Antibody mutants against the enamine deaminase RidA

RidA is a bacterial enzyme that hydrolyses reactive enamine and imine intermediates. The site considered here is mostly loops, with a little helix, and mixes hydrophobic and charged residues.

Target sequence: MADVPGQQTPSYPFSRAMRAGDFVYISGQIGVKADGKLADGFDAQSRQTMDNIVAALKEQGLTTADVVKCTVMIGDMAKWPEFNTIYRSYFKEGQFPARSAFGANGLALGAALEVDCIAYAPLKGKAK

Starting antibody Fv: VH: QVQLVQSGAEVKKPGSSVKVSCKASGYTFTNYAMSWVRQAPGQGLEYLGIIVIFLHLTNYNEKFKGRVTITADKSTSTAYMELSSLRSEDTAVYYCARGAPIFELLDDYENVWGQGTMVTVSS VL: DVVMTQSPLSLPVTLGQPASISCRSSQSLVDSKGNTDLYWFQQRPGQSPRRLIYKASNRASGVPDRFSGSGSGTDFTLKISRVEAEDVGVYYCMQDREWPWTFGQGTKLEIK

Structure prediction before any mutation:
């Protein structure tokens, strides 16, 4: 008996990433640093959030060049221009993914923003 | 009951590596961060690194110049710390410690430490 | 790295008397929300460390009320209102404002 009763309660009810056909869906990322703490302030959280997107892509063998869509949720939409400045540095100019962005009433852990992205990552030379 | 049980004491030669295990029980392993701290004999405490298991994030203290590797095995609820290129000054007790829950605003979480693993590096 | 400096490093105390330990950080530990990222740990002889105080002034669950923390910014104090025999050990302040997280040198509390 190698079971660990009570330890089998499910983790959080979402996957870090999910593949569906040729697309990889990256779960929403917030500005949690590698020490487990939320970065301090909007600019630091914006950079950490995008770094976490890059890290999640890298786990799938992907880069931001493979991203076709992102969704951005911001607690204070007055910060939109500041976010855009940071966000654009993660992509090659002229090769930005499609994007939706909107204000959110509140985000996990009181995060200032959250981003999810979808990547195109065909398995077998499929082109559509 | 939340517990962290570490692997037993080790005696190592300089230049070798050691891998210390930390088996967690009594909670959902992936929902918490796990840190590693060491204490040389008669000395204070210093962090080696931390892993945020659910997010696959690790951070290391640069004092160790890339000699530390921290991993986790979700299927066994076990965290590992490996220290390579051992030196006599790496002789210490090594602790794992459970950190904060990842997606909860809880400052008064139960701070649990393993019992410690003595690693002796003798030349 | 944030340097944490404790004083005194050795603290002999008469049983039943108060004890006070100071900790100073090399930079402010206050975040943008006003929280102070300062913690106190106790390590009894032969045991693993135990968290006493979180966020500068809050006692962890199960910690006796004779322990209290205070301070803000860069200067912090741990007080024990009446030292008991079980309080013998080494006390560490710790910050988690900046990685790597760092401890003070420790204050060894002894009964005279």
């Amino acid at each position: 008996m190698a079971d660990v009763p009570g330890q089998q309660t499910p983790s959080y009810p979402f996957s870090r990433a999910m593949r569906a056909g040729d697309f990889v869906y990256i779960s929403g990322q917030i500005g949690v640093k590698a020490d487990g703490k939320l970065a301090d302030g909007f600019d630091a959280q914006s950079r950490q959030t995008m770094d976490n997107i890059v890290a999640a892509l890298k786990e799938q063998g992907l880069t931001t060049a493979d991203v076709v869509k992102c969704t951005v949720m911001i607690g204070d939409m007055a910060k939109w221009p500041e976010f855009n400045t940071i966000y654009r540095s993660y992509f090659k100019e002229g090769q930005f993914p499609a994007r939706s962005a909107f204000g959110a009433n509140g985000l996990a852990l009181g995060a200032a923003l959250e981003v999810d992205c979808i990547a195109y990552a065909p398995l077998k030379g499929k082109a559509k | 009951q939340v517990q962290l049980v570490q692997s037993g004491a080790e005696v190592k030669k300089p230049g070798s590596s050691v891998k210390v295990s930390c088996k967690a029980s009594g909670y959902t392993f992936t929902n918490y961060a796990m840190s590693w701290v060491r204490q040389a004999p008669g000395q204070g405490l210093e962090y080696l690194g931390i892993i945020v298991i659910f997010l696959h994030l690790t951070n290391y203290n640069e004092k160790f110049k890339g000699r530390v590797t921290i991993t986790a095995d979700k299927s066994t609820s076990t965290a590992y710390m490996e220290l390579s290129s051992l030196r006599s000054e790496d002789t210490a007790v090594y602790y794992c410690a459970r950190g904060a829950p990842i997606f909860e605003l809880l400052d008064d979480y139960e701070n649990v430490w393993g019992q410690g693993t003595m690693v002796t590096v003798s030349s | 790295d944030v340097v944490m400096t404790q004083s005194p490093l050795s603290l002999p105390v008469t049983l039943g008397q108060p004890a006070s330990i100071s900790c100073r950080s090399s930079q402010s530990l206050v975040d943008s929300k006003g929280n102070t990222d300062l913690y106190w740990f106790q390590q009894r002889p032969g045991q693993s460390p135990r968290r006493l105080i979180y966020k500068a002034s809050n006692r962890a669950s199960g910690v006796p009320d004779r322990f209290s923390g205070s301070g803000s910014g860069t200067d912090f104090t741990l007080k024990i209102s009446r030292v008991e025999a079980e309080d013998v050990g080494v006390y560490y302040c710790m910050q988690d404002r900046e990685w790597p997280w760092t401890f003070g040198q420790g204050t060894k509390l002894e009964i005279k």

All structures and changes in binding here come from computation, not experiment. H: and L: mark the antibody's heavy and light chains, each numbered sequentially, and unprefixed residues belong to RidA. Each mutant is compared with its parent, the best design so far.

1. Plainly, does H:leucine 55 to phenylalanine help or harm binding? It harms predicted binding, and the parent stays. H:Leu55 rests against Val32 and makes a backbone hydrogen bond to Arg16. The mutant cannot be placed reliably, so we can only suspect that the ring is too bulky.

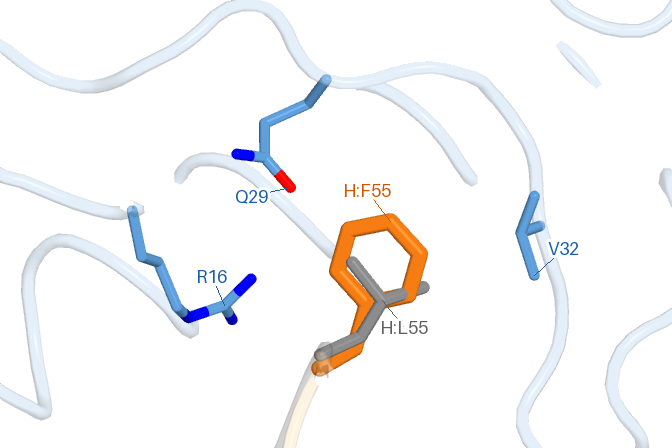
H:leucine 55 to phenylalanine, with the old side chain gray, the new one orange, and the target's Arg16, Gln29 and Val32 blue. The close-ups each come from a single predicted structure, whose polar contacts are dashed; the discussion ignores those that don't recur across predictions.

2. Does the antibody bind better with H:phenylalanine 103 to tyrosine and L:tryptophan 101 to histidine? Yes, it is predicted to, and this mutant becomes the parent. H:Tyr103 keeps the backbone hydrogen bond to Tyr12 and the packing against Tyr12 and Phe14, and also reaches Ile30. The smaller L:His101 still hydrogen-bonds to Asp35 but leaves Lys37. Either mutation could be responsible.

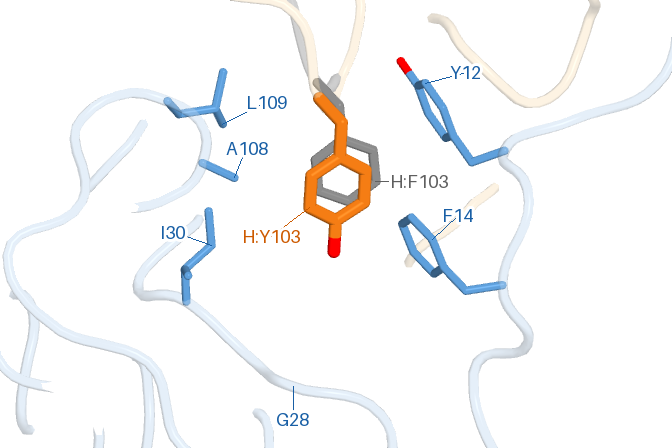
H:phenylalanine 103 to tyrosine, near Tyr12, Phe14 and Ile30.

3. Is H:tyrosine 103 to threonine worth pursuing? No, predicted binding is far worse. No dependable structure emerges, but a short, branched side chain probably cannot cover Tyr12, Phe14 and Ile30 as the ring does.

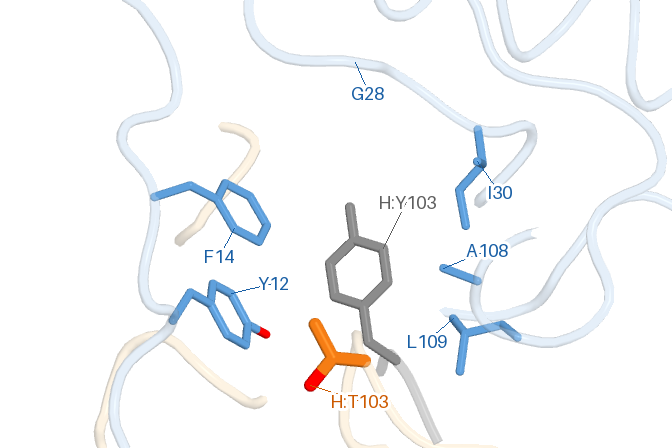
H:tyrosine 103 to threonine, near Tyr12, Phe14 and Ile30.

4. Is complex formation favoured or disfavoured by H:threonine 30 to phenylalanine with H:asparagine 59 to tryptophan? Strongly disfavoured, in the model. H:Thr30 only grazes Ser11, while H:Asn59 lies against Ala34. Large rings may crowd these loops, but the mutant's placement is uncertain and neither mutation can be singled out.

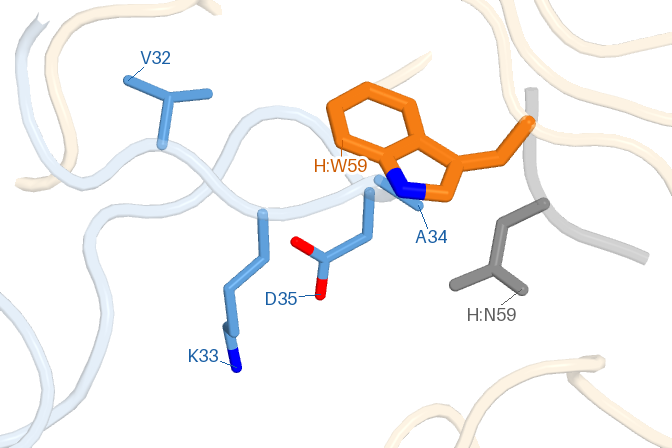
H:asparagine 59 to tryptophan, beside the loop from Val32 to Asp35.

5. Is H:phenylalanine 54 to threonine with L:serine 32 to histidine an improvement or a regression? A large predicted regression. In the parent, H:Phe54 packs against Tyr12 and Phe14, and L:Ser32 hydrogen-bonds to Asp40 through both backbone and side chain. Losing either the ring or the hydroxyl could matter, and there is no trustworthy pose to say which does.

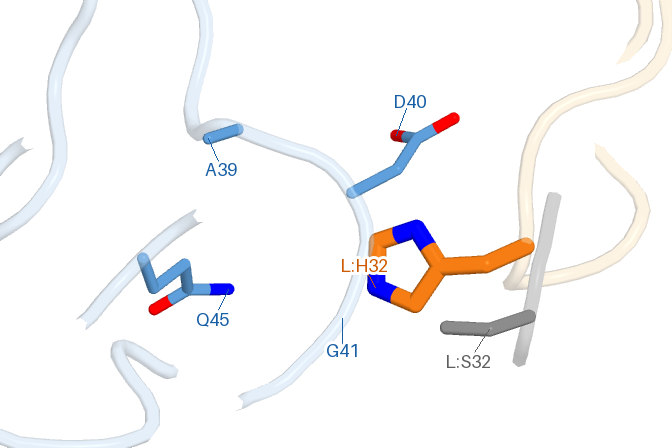
L:serine 32 to histidine, near Asp40 and Gln45.

6. Does H:valine 52 to alanine help or harm? It helps predicted binding and is carried forward. Valine merely brushes the loop from Lys33 to Gly36, whereas alanine packs against Ala34 and bonds to it backbone to backbone. The smaller side chain seems to let the loop settle closer. H:Ala33 now meets Asp35 and H:Ile50 meets Ala34, although some contacts go, including that of H:Asn59 with Ala34.

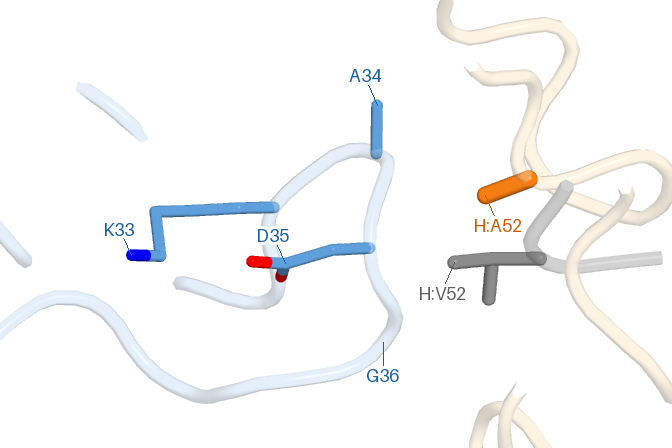
H:valine 52 to alanine, beside the loop from Lys33 to Gly36.

7. Is binding better with H:asparagine 31 to tyrosine and L:aspartate 96 to methionine? No, it is computed to be worse. H:Tyr31 lies along Pro10, Ser11 and Tyr12 but gives up asparagine's hydrogen bonds to the Thr9 and Pro10 backbone. L:Met96 keeps the backbone bond to Lys37 while losing the salt bridge and packing. The new contacts apparently do not repay these losses.

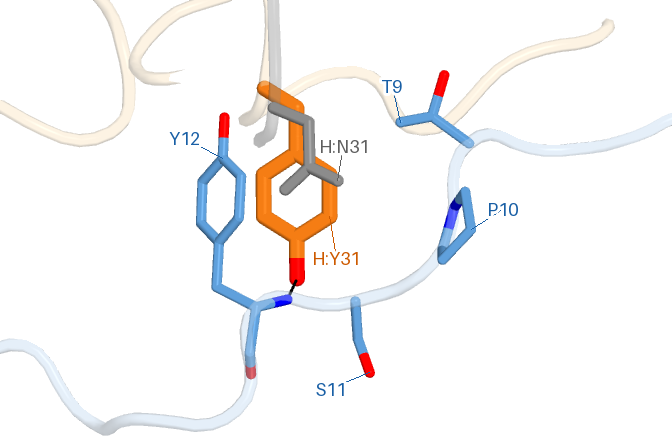
H:asparagine 31 to tyrosine, along the stretch from Thr9 to Tyr12.

8. Is H:leucine 55 to arginine with H:tyrosine 103 to leucine worth pursuing? No, it is expected to bind far worse. With no reliable complex, we must reason from the parent. Arginine would bring positive charge to where H:Leu55 touches Arg16 and Val32, and leucine would remove the ring lying against Tyr12, Phe14 and Ile30.

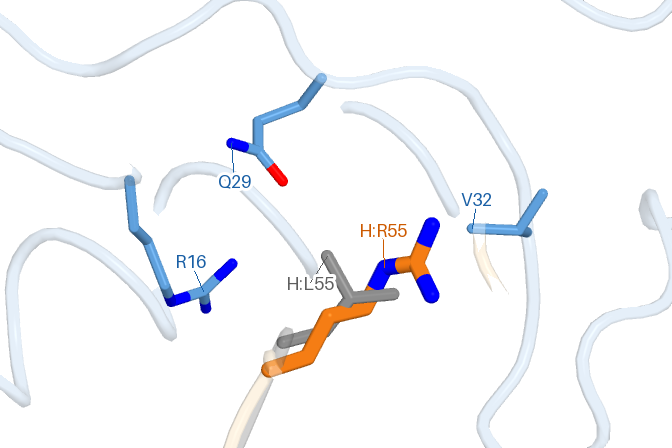
H:leucine 55 to arginine, near Arg16, Gln29 and Val32.

9. Do H:glutamate 104 to aspartate and L:aspartate 37 to asparagine favour or disfavour the complex? Neither; predicted binding is about the same, and the parent stays. Both acids at H:104 hardly reach the target. L:Asn37 replaces the salt bridge to the target's Lys37 with a hydrogen bond, suggesting that a neutral polar partner can serve here.

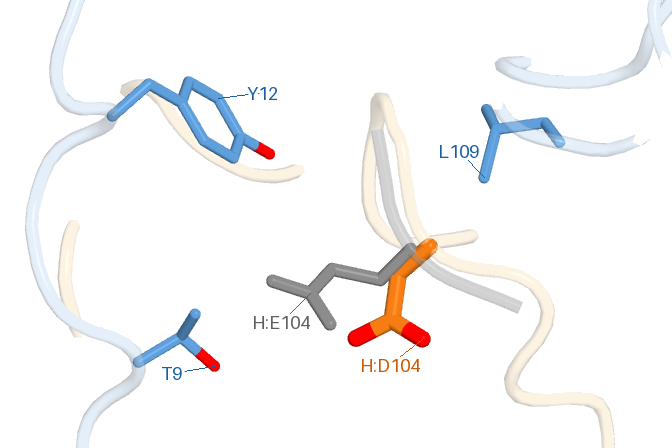
H:glutamate 104 to aspartate, near Thr9, Tyr12 and Leu109.

10. Is H:asparagine 31 to phenylalanine with H:leucine 105 to methionine an improvement or a regression? Neither; it is modelled on par with the parent and is not kept. H:Phe31 trades asparagine's hydrogen bonds for packing along Ser11 and Tyr12, and methionine covers Leu109 as leucine does. Those hydrogen bonds therefore look replaceable.

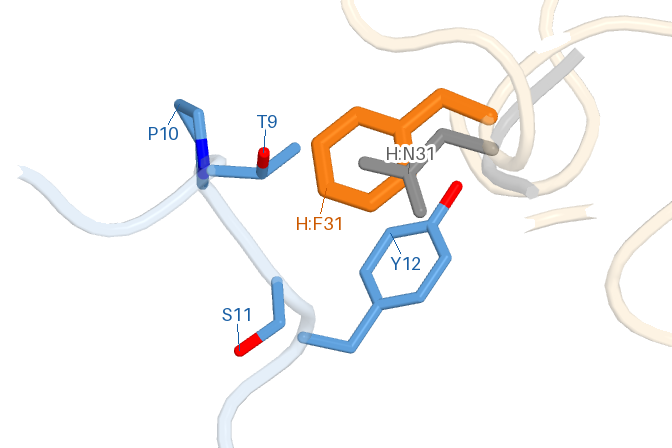
H:asparagine 31 to phenylalanine, along the stretch from Thr9 to Tyr12.

11. Do H:isoleucine 51 to valine and H:phenylalanine 54 to serine help or harm? They harm predicted binding. Either residue at H:51 only skims Ala34, but H:Ser54 loses the ring's packing against Tyr12, Phe14 and Arg16, along with the backbone bond to Arg16. That makes the missing ring the likelier cause.

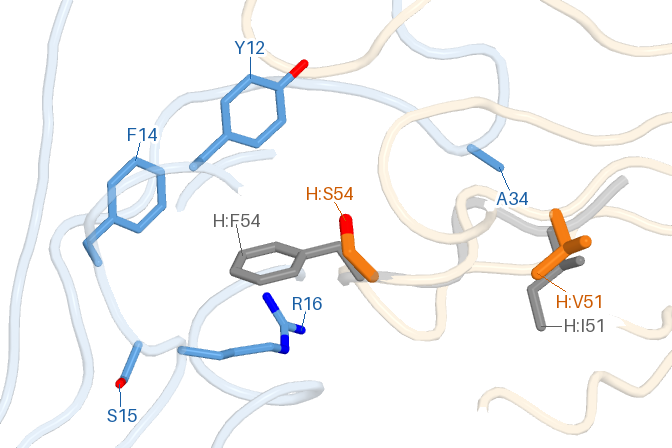
H:phenylalanine 54 to serine and H:isoleucine 51 to valine, with Tyr12, Phe14, Arg16 and Ala34.

12. Does the antibody bind better with H:threonine 58 to methionine and H:glutamate 104 to threonine? Yes, the prediction is better, and both join the parent. Both positions make only glancing contact before and after, so their own contacts do not explain it. The effect may be indirect: H:Tyr103 gains packing against Val32 and Leu109, while its backbone bond to Tyr12 passes to H:Ile102.

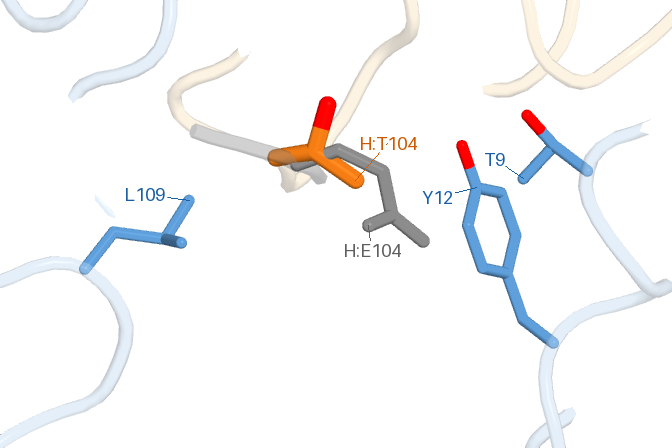
H:glutamate 104 to threonine, near Thr9, Tyr12 and Leu109.

13. Is H:glycine 26 to histidine with H:isoleucine 50 to valine worth pursuing? Not for binding, which is predicted to be essentially unchanged, so the parent stays. H:His26 turns a faint contact with Gln8 into a backbone hydrogen bond, without evident net benefit. H:Val50 sits against Ala34 and Asp35 as isoleucine does.

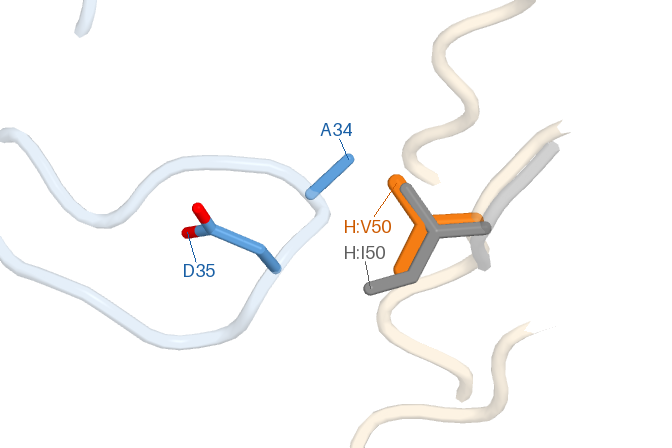
H:isoleucine 50 to valine, near Ala34 and Asp35.

14. Is the complex favoured or disfavoured by H:glutamate 110 to glycine with L:aspartate 96 to asparagine? Disfavoured, by prediction. Glycine removes a negative charge near Asp3, but the backbone bond to Asp3 disappears, as does the salt bridge from H:Arg98. L:Asn96 still touches Lys37 but loses its salt bridge and backbone bond. Both mutants that neutralise L:Asp96 fare worse, which suggests its charge matters, though neither isolates it.

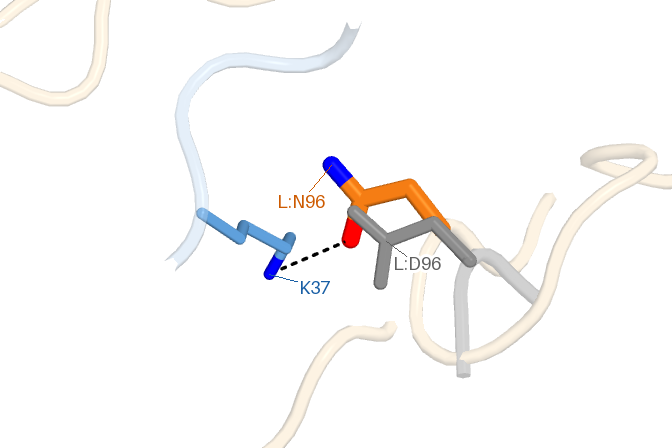
L:aspartate 96 to asparagine, beside the target's Lys37.

The best design is mutant 12, predicted to bind far better than the start. It carries H:Ala52, H:Met58, H:Tyr103, H:Thr104 and L:His101.

Final sequence: VH: QVQLVQSGAEVKKPGSSVKVSCKASGYTFTNYAMSWVRQAPGQGLEYLGIIAIFLHLMNYNEKFKGRVTITADKSTSTAYMELSSLRSEDTAVYYCARGAPIYTLLDDYENVWGQGTMVTVSS VL: DVVMTQSPLSLPVTLGQPASISCRSSQSLVDSKGNTDLYWFQQRPGQSPRRLIYKASNRASGVPDRFSGSGSGTDFTLKISRVEAEDVGVYYCMQDREWPHTFGQGTKLEIK

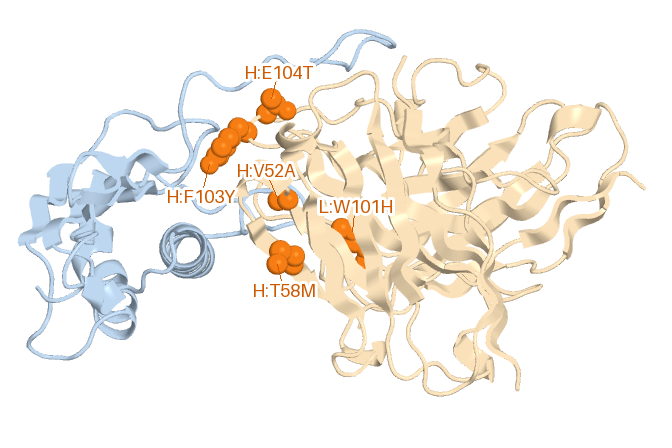
The final complex, with RidA pale blue, the antibody pale orange, and side chains that differ from the start as orange spheres.

So what does RidA want from a binder? The predictions favour aromatic rings at H:54 and H:103 against Tyr12 and Phe14, leucine at H:55 beside Arg16 and Val32, and a small residue at H:52 whose backbone can meet Ala34. On the light chain, they favour an acid at L:96 for Lys37 and hydrogen-bonding side chains at L:32 and L:101 for Asp40 and Asp35, respectively. Much of this evidence comes from paired mutations, and H:Met58 and H:Thr104 are supported only together. The predictions argue against stripping those rings, putting phenylalanine or probably arginine at H:55, neutralising L:Asp96, or adding large aromatics at H:30 and H:59 together.